Designing an antibody Fv against a Desulfatibacillum anti-sigma factor antagonist

Our target is this anti-sigma factor antagonist: MRIHSKQEQDVMILTPMEKNIDASIQDEFKAALVEAIDEGHKKIVLDLSHVKFLDSSGLGVMVSMVKKLSGSGALAFCGIQEQVGQVFSLTRLDRVFNIYPNKNVALDALVSKGPATEGAV

Our starting binder is this antibody Fv: VH: EVQLVQSGAEVKEPGSSVKVSCKASGGTFSDLFISWVRQAPGQGLEWMGVIVPGFGTANYAQKFQGRVTITADESTTTVYMELSSLRSDDTALYYCARADLVGVFPSGIHIIFDPWGQGTLVTVSS VL: AIRMTQSPSSLSASVGDRVTITCRASQSIYYALNWYQQKPGKAPKVLIYGASSLQSGVPSRFSGSGSGTDFTLTISRLQPEDFATYYCQQFSSPELSFGGGTKVEIK

Co-folded model of the target and the binder:
């Protein structure tokens, strides 16, 4: 699995280059996010702008990682394409996830606002 | 494979509440999205809501907003649906089902209910 | 919620007949429609997802078509085991909904 990483100030931006985040790459996807957290990154932007397809396992990893950073950091999402956004709306994860239109907006939000617990639910 | 086993039939009086359980096995519980669907005798299927067990966040059909509460207990891998202020027209068979995401190229992400629990009959005496 | 209208509400047919069931959405749902089969005393079972995709293990005599607002489930050669009620279900909006069902009775 190819994931581009770039640190901007105190925010790590992770960009999966895969069109599909599904069961076939679930373990590698989770490992990349866990590695960023283990390296001490507390503010992470997950740029999904290349992602067209997401199954239950890929979504489950995202849920797990948002919970893992809850209270100690922030995981924000950006670049959500329409079909992925439909899944977030159906599950009401759009009310829980910090979602922004693009990485620049997400970066500005995390740099200026601190951990995900600000702006609660 | 994921399996859903529900609690047994219940008989309730009007004005009371019912809490139906749905125990999940197979797969990772926090990754399952569990929906509740009911079916009154001789009637069609009616979606009630869905929960994401990992957050405990739920989305409810507008018809049931304010009367239904869906919760999850990760330690027992069990989802609960509680319906309050019961009326005789709440007599129904209550199903839990996994809301499974299925990818189909090129049409994208689809959401199907698979598998279903066996159903729990709730009878509200008139 | 998006209103789903199925027709007919019931039908009777002979083994070997071609059966067609329709489902109409109150607004465009593109391809966001599933078909379920429910036999008496059983939980529903998905047959078709995304309007036309056949679920694994479902006989090829079942097919789905349509997009936008008008959808069709077809059984090309009705078998005795196809006696059931059929439901369409949309997943285009966050509030999911089912059609009213079509009961298929075999003479």
């Amino acid at each position: 699995m190819r994931i581009h990483s770039k640190q901007e100030q105190d925010v790590m931006i992770l960009t999966p280059m895969e069109k599909n985040i599904d069961a076939s790459i679930q373990d590698e996807f989770k490992a990349a996010l866990v590695e960023a957290i283990d390296e001490g990154h507390k503010k992470i932007v997950l740029d999904l702008s290349h992602v067209k397809f997401l199954d239950s396992s890929g979504l489950g990893v995202m849920v797990s990682m948002v919970k893992k950073l809850s209270g100690s950091g922030a995981l924000a999402f950006c670049g959500i394409q329409e079909q992925v956004g439909q899944v977030f709306s159906l599950t009401r994860l759009d009310r829980v996830f910090n979602i922004y239109p693009n990485k620049n907006v997400a970066l500005d939000a995390l740099v200026s606002k601190g951990p995900a617990t600000e702006g609660a639910v | 494979e994921v399996q859903l086993v529900q609690s047994g039939a219940e008989v309730k009086e009007p004005g009371s509440s019912v809490k139906v359980s749905c125990k999940a096995s197979g797969g990772t519980f926090s990754d399952l999205f569990i929906s509740w669907v009911r079916q009154a005798p001789g009637q069609g299927l009616e979606w009630m809501g869905v929960i994401v067990p990992g957050f405990g966040t739920a989305n409810y059909a507008q018809k049931f907003q304010g009367r239904v509460t869906i919760t999850a207990d990760e330690s027992t891998t069990t989802v609960y649906m509680e319906l309050s202020s019961l009326r005789s027209d709440d007599t129904a068979l209550y199903y839990c089902a996994r809301a499974d995401l299925v990818g189909v190229f090129p049409s994208g992400i689809h959401i199907i209910f698979d598998p279903w629990g066996q159903g729990t009959l709730v009878t509200v005496s008139s | 919620a998006i209103r789903m209208t199925q027709s007919p509400s019931s039908l009777s047919a002979s083994v070997g007949d071609r059966v067609t069931i329709t489902c109409r959405a109150s607004q465009s749902i593109y391809y966001a429609l599933n078909w379920y089969q429910q036999k008496p005393g059983k939980a529903p079972k998905v047959l078709i997802y995304g309007a036309s995709s056949l679920q694994s293990g479902v006989p090829s005599r079942f097919s789905g078509s349509g997009s936008g607002t008008d959808f069709t489930l077809t059984i090309s050669r009705l078998q005795p085991e196809d006696f059931a009620t059929y439901y369409c279900q949309q997943f285009s909006s966050p509030e999911l909904s089912f059609g009213g069902g079509t009961k298929v009775e075999i003479k």

The site is a largely helical face with a hydrophobic middle, including Leu59, Val63, Val87, Leu90 and Leu93, bordered by Phe53, Ser56, Lys67 and Arg92. Target residues carry no prefix, while H: and L: mark the binder's heavy and light chains, each numbered sequentially. All the structures and outcomes here are computed, and none has been measured. We compare each mutant with the template, the best design so far.

We begin with H:p.Phe55Tyr/H:p.Gly108Asn/H:p.Ile109Ala. H:Phe55 lies among Val63, Val66, Lys67, Leu93, Val96 and Phe97. H:Gly108 grazes Phe53 and Gln83, and H:Ile109 rests against Phe53, Leu54, Gln83, Val84 and Val87. With these changes, predicted affinity decreases. No reliable pose emerges. Burying a hydroxyl or shrinking a hydrophobic anchor could each be costly, but we cannot separate the changes.

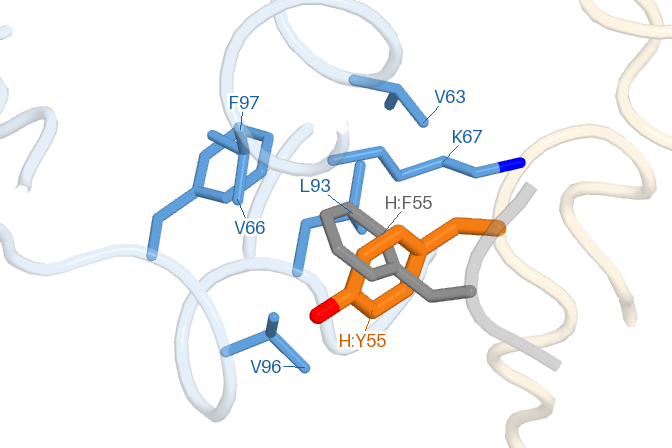
H:p.Phe55Tyr amid Val63, Val66, Leu93 and Phe97, with the old side chain gray, the new one orange and target residues blue. These views use one predicted model apiece and draw its polar contacts as dashes; the text goes by what most predictions agree on, which may be fewer bonds.

Now take H:p.Gly108Leu, at that CDR-H3 glycine skirting Phe53 and Gln83. Against the template, this mutant is predicted to bind more weakly. Its placement is uncertain, but the loop may need glycine's flexibility or small size.

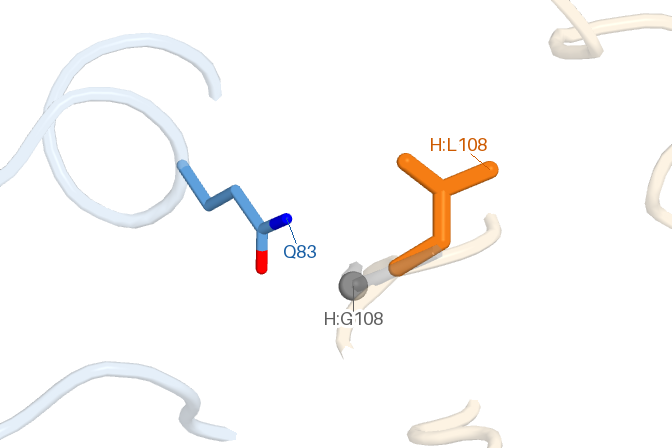
H:p.Gly108Leu beside Gln83.

In H:p.Ala58Glu/H:p.Ala99Arg/H:p.Gly103Met, the alanines just reach Arg92 and Ser56 respectively, and the glycine has no stable contact. The modelled complex is far looser than the template's. Without a trustworthy pose, we can only suspect that one of the new charges is poorly accommodated.

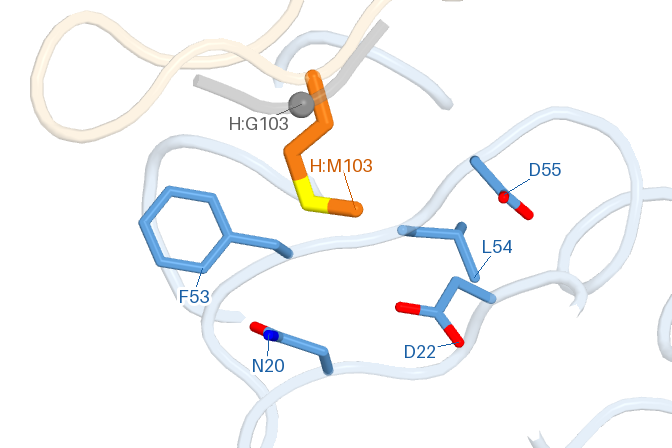
H:p.Gly103Met with Asn20, Phe53, Leu54 and Asp55.

Next comes H:p.Phe33Trp/H:p.Asn59Arg/H:p.Ile109Leu. H:Phe33 leans on Leu59, H:Asn59 hydrogen-bonds to the Leu90 backbone and touches Arg92, and H:Ile109 fills the patch around Val84. Predicted binding trails the template's by a wide margin. The pose is unresolved. An arginine near Arg92 might be repelled, though either change in hydrophobic shape could also matter.

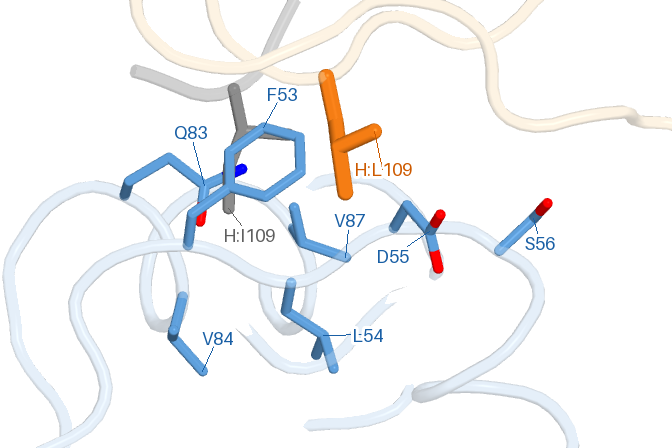
H:p.Ile109Leu with Phe53, Leu54, Val84 and Val87.

Consider H:p.Val52Tyr/H:p.Gly103Met/H:p.Ser107Gly. The valine sits against Thr91 and Leu93, the glycine lacks a steady partner, and the serine brushes Gln83. The expected effect on affinity is about nil, so the template stays. The tyrosine additionally reaches Leu59 and Val63, and the methionine meets Asn20 and Phe53. However, H:Glu74 loses its salt bridge to Lys67, and Ser56 trades hydrogen bonds with H:Asp100 and H:Leu101 for one with H:Asp31. Gains and losses plausibly cancel.

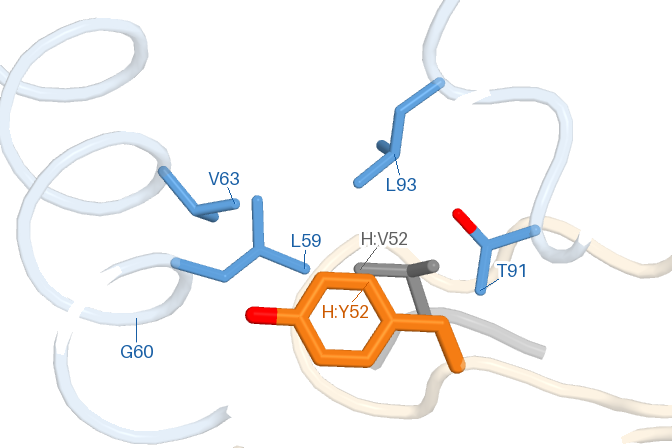
H:p.Val52Tyr with Leu59, Val63, Thr91 and Leu93.

H:p.Phe33Tyr adds a hydroxyl to the ring that leans on Leu59. With this change, affinity is predicted to fall steeply. There is no dependable pose, but this result and the earlier tryptophan mutant are consistent with a snug, nonpolar space suited to phenylalanine.

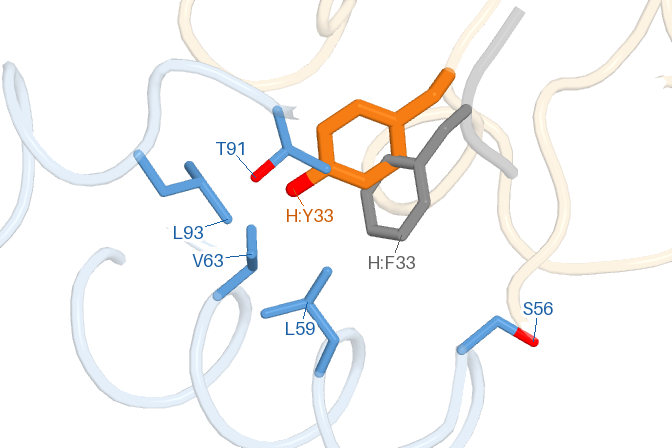
H:p.Phe33Tyr with Ser56, Leu59, Val63 and Thr91.

On the light chain, L:p.Ser92Val replaces a CDR-L3 serine with no lasting target contact. Compared with the template, the mutant is predicted to bind more tightly, and it becomes our template. The valine only grazes Gln86, but H:Thr57 gains a hydrogen bond to the Thr91 backbone and H:Phe105 settles against Phe53. The benefit may be indirect, through the seating of neighbouring loops.

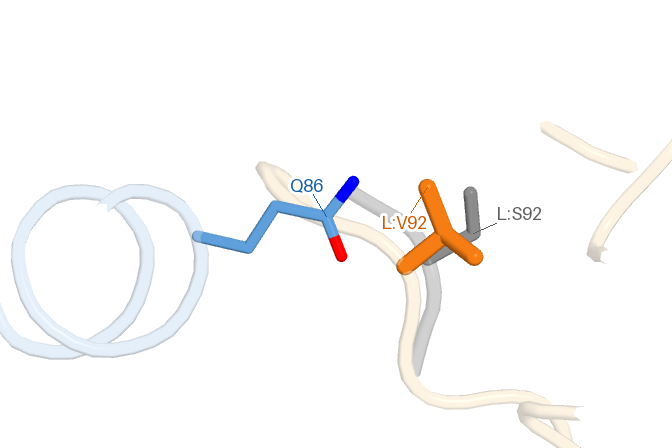
L:p.Ser92Val near Gln86.

H:p.Gly103Ile alters a glycine that now lightly touches Phe53. The resulting complex is modelled as looser than the template's. The isoleucine contacts Leu54, Val84 and Val87, and the loop forms backbone hydrogen bonds with Leu54 and Lys52. Meanwhile, H:Leu101 loses its packing against Asp55 and Ser56, and H:Phe55 leaves Phe97. The new contacts apparently come at the expense of more useful ones.

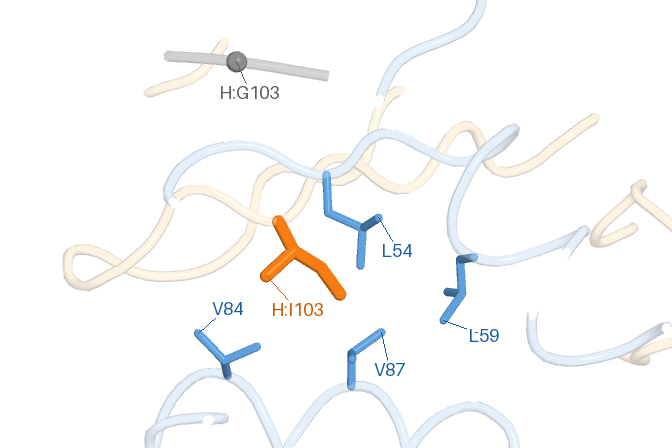
H:p.Gly103Ile with Leu54, Val84 and Val87, with the old binder laid onto the new pose.

H:p.Gly103Phe puts a ring at that same glycine beside Phe53. Computed binding falls far short of the template's. No convincing pose is found. Since flexible methionine was tolerated in one combination, rigid or branched bulk may be what this loop handles badly.

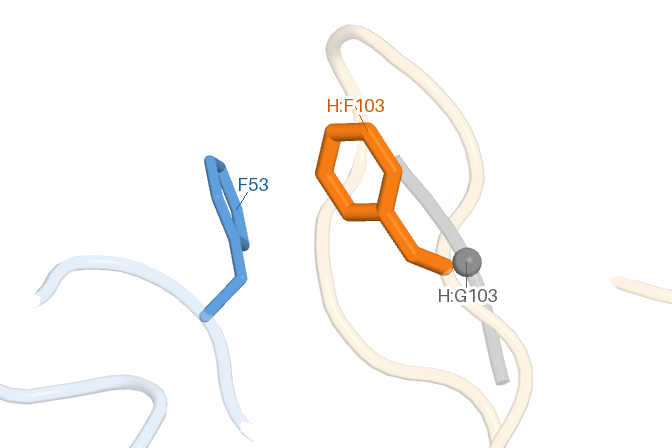
H:p.Gly103Phe beside Phe53.

We turn to H:p.Ala58Ser/H:p.Gly108Asp/L:p.Leu96Thr. The alanine skims Arg92, the glycine skims Phe53 and Gln83, and the leucine presses on Leu90. The predicted effect on affinity is strongly detrimental. The binder cannot be placed reliably. Losing the glycine fits what we saw earlier, although reduced hydrophobic cover for Leu90 could contribute.

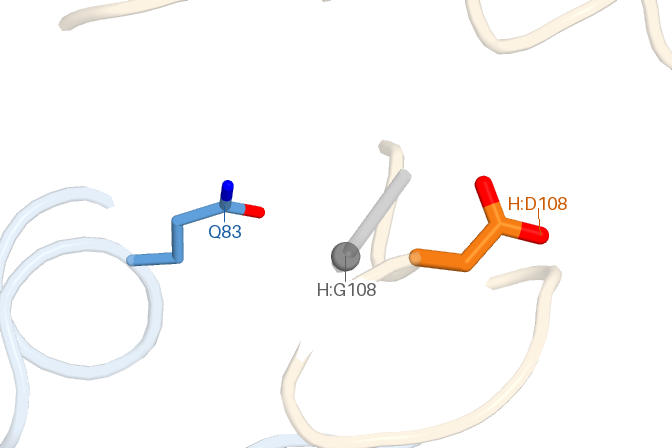
H:p.Gly108Asp near Gln83, with the mutant laid onto the template's pose.

L:p.Pro94Asp replaces a proline that makes only glancing contact with Leu90 in this template. With aspartate here, predicted affinity increases, and we carry the change forward. The aspartate lies against Ser89, H:Val50 gains contact with Leu90, and L:Phe91 meets both Gln86 and Leu90. Removing proline may let the loop settle, and an acid should suit this polar edge near Arg92.

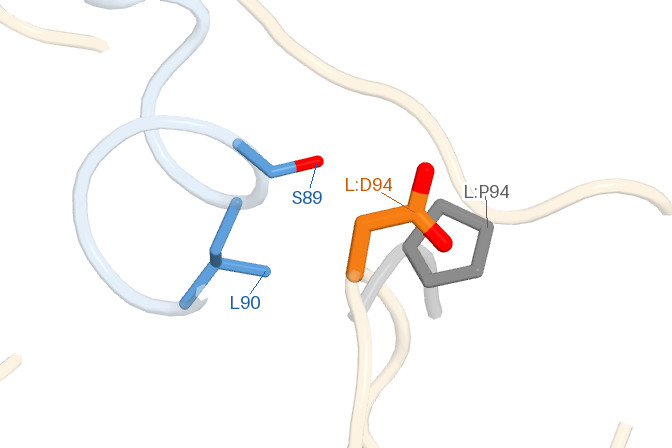
L:p.Pro94Asp with Ser89 and Leu90.

H:p.Val52Ile lengthens the side chain resting on Thr91 and Leu93. Set against the template, this mutant is expected to bind more weakly. Isoleucine keeps both partners, and H:Phe33 gains Thr91. But H:Val50 leaves Leu90, and hydrogen bonds from H:Asp31 to Ser64 and from H:Thr57 to Thr91 disappear. Tyrosine fitted here in another combination, so a subtle shift in seating seems likelier than simple lack of room.

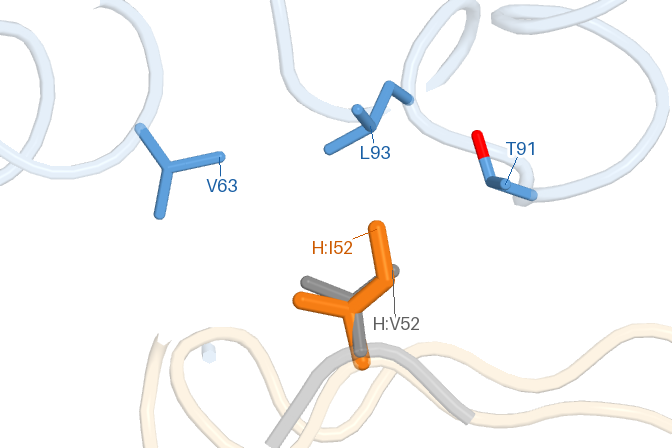
H:p.Val52Ile with Val63, Thr91 and Leu93.

L:p.Tyr30Gly removes a CDR-L1 ring that has no persistent target contact. The modelled complex is about as tight as the template's, and we keep the tyrosine. Glycine makes no steady contact either, so this position probably lies outside the interface.

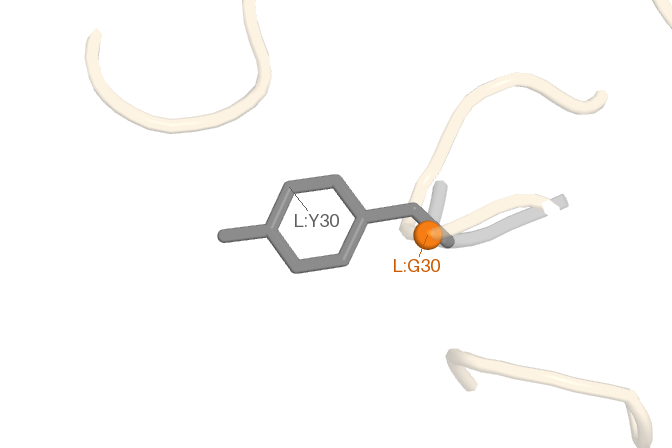
L:p.Tyr30Gly, with no target residue close enough to draw.

With H:p.Ser30Trp, we enlarge a serine at the fringe of Val63 and Lys67. Predicted binding lags behind the template's. Tryptophan lies along Lys67 and H:Leu101 gains Leu59, but H:Asp31 loses its Ser64 bond and L:Asp94 parts from Ser89. The bulky ring may tilt the binder.

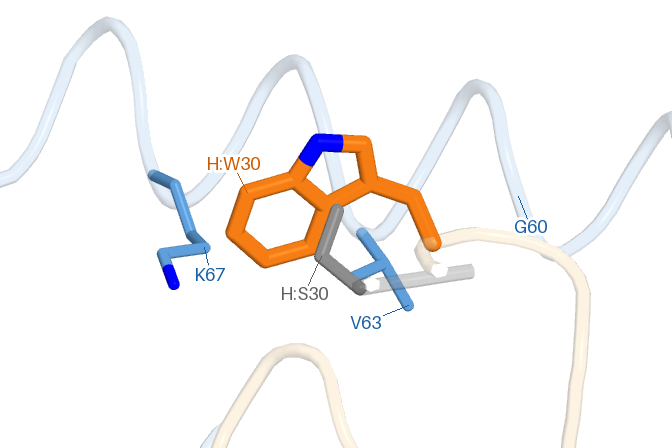
H:p.Ser30Trp with Gly60, Val63 and Lys67.

Now take H:p.Asp31Thr/H:p.Gly108Arg/H:p.Ile109Leu. The aspartate touches Gly60 and bonds to Ser64, and the glycine borders Phe53 and Gln83. The isoleucine covers its hydrophobic patch while its backbone bonds to Gln83. The expected effect on affinity is severely detrimental. Threonine keeps only Gly60, arginine merely brushes Gln83, and leucine retains just Val87. L:Phe91 also loses Gln86 and Leu90. A dislodged CDR-H3 is a plausible cause, though no change is isolated.

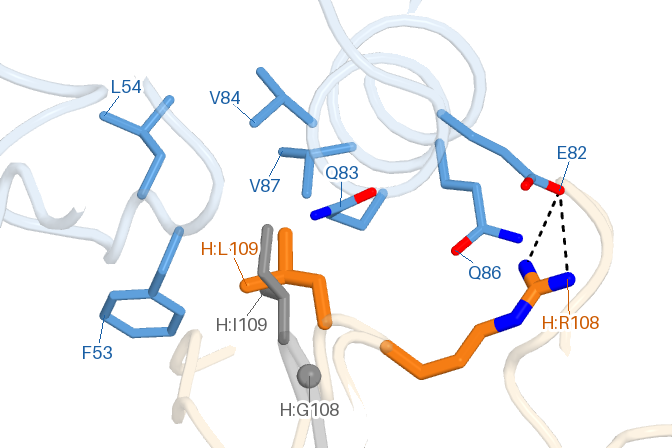
H:p.Ile109Leu/H:p.Gly108Arg with Phe53, Gln83, Val84 and Val87.

In H:p.Ser30Asp/H:p.Asp31Thr/H:p.Ala99Leu, the serine grazes Val63 and Lys67, the aspartate meets Gly60 and Ser64, and the alanine just reaches Ser56. With these changes, affinity is predicted to increase, and all three enter the template. H:Asp30 forms a salt bridge with Lys67, H:Thr31 rests on Gly60 and Val63, and H:Leu99 reaches Leu90. L:Asp94 gains a hydrogen bond to Ser89, while the Ser64 and Thr91 bonds and some packing on Leu54 and Leu90 are lost. Pairing the lysine with an acid and covering nonpolar surface probably outweigh those losses, but the credit belongs to the group.

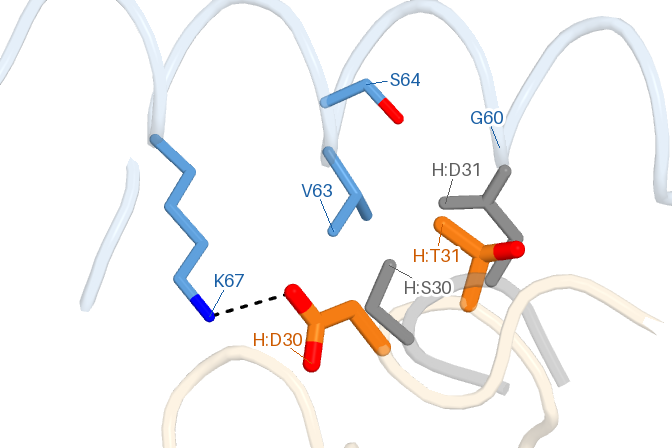
H:p.Asp31Thr/H:p.Ser30Asp with Gly60, Val63, Ser64 and Lys67.

That mutant is our best design overall, predicted to bind far better than the start. It carries H:p.Ser30Asp/H:p.Asp31Thr/H:p.Ala99Leu/L:p.Ser92Val/L:p.Pro94Asp.

Here is its sequence: VH: EVQLVQSGAEVKEPGSSVKVSCKASGGTFDTLFISWVRQAPGQGLEWMGVIVPGFGTANYAQKFQGRVTITADESTTTVYMELSSLRSDDTALYYCARLDLVGVFPSGIHIIFDPWGQGTLVTVSS VL: AIRMTQSPSSLSASVGDRVTITCRASQSIYYALNWYQQKPGKAPKVLIYGASSLQSGVPSRFSGSGSGTDFTLTISRLQPEDFATYYCQQFVSDELSFGGGTKVEIK

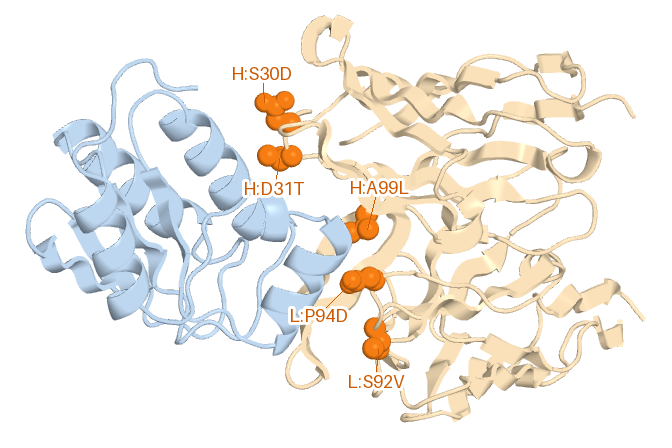
The whole final complex, with the target pale blue, the binder pale orange and side chains that differ from the start as orange spheres.

So what does this target want? The predictions favor well-fitted hydrophobic side chains in the middle: H:Phe33 on Leu59, H:Val52 on Thr91 and Leu93, H:Phe55 among Val63, Val66, Val96 and Phe97, and H:Ile109 on Phe53, Val84 and Val87. Leu90 takes nonpolar cover from H:Leu99, H:Ile111 and L:Leu96, with L:Val92 apparently helping indirectly.

Around the edge, they favor acids facing the basic residues, with H:Asp30 and H:Glu74 at Lys67, and L:Asp94 forming a salt bridge with Arg92 in the final model. They also favor keeping the hydrogen bonds from H:Asn59 to the Leu90 backbone and from H:Asp100 and the H:Leu101 backbone to Ser56.

They argue against replacing H:Gly108, enlarging H:Phe33, putting isoleucine at H:52, or adding stiff bulk at H:103 or H:30. On this surface, a new contact seems worthwhile only when the main anchors stay seated.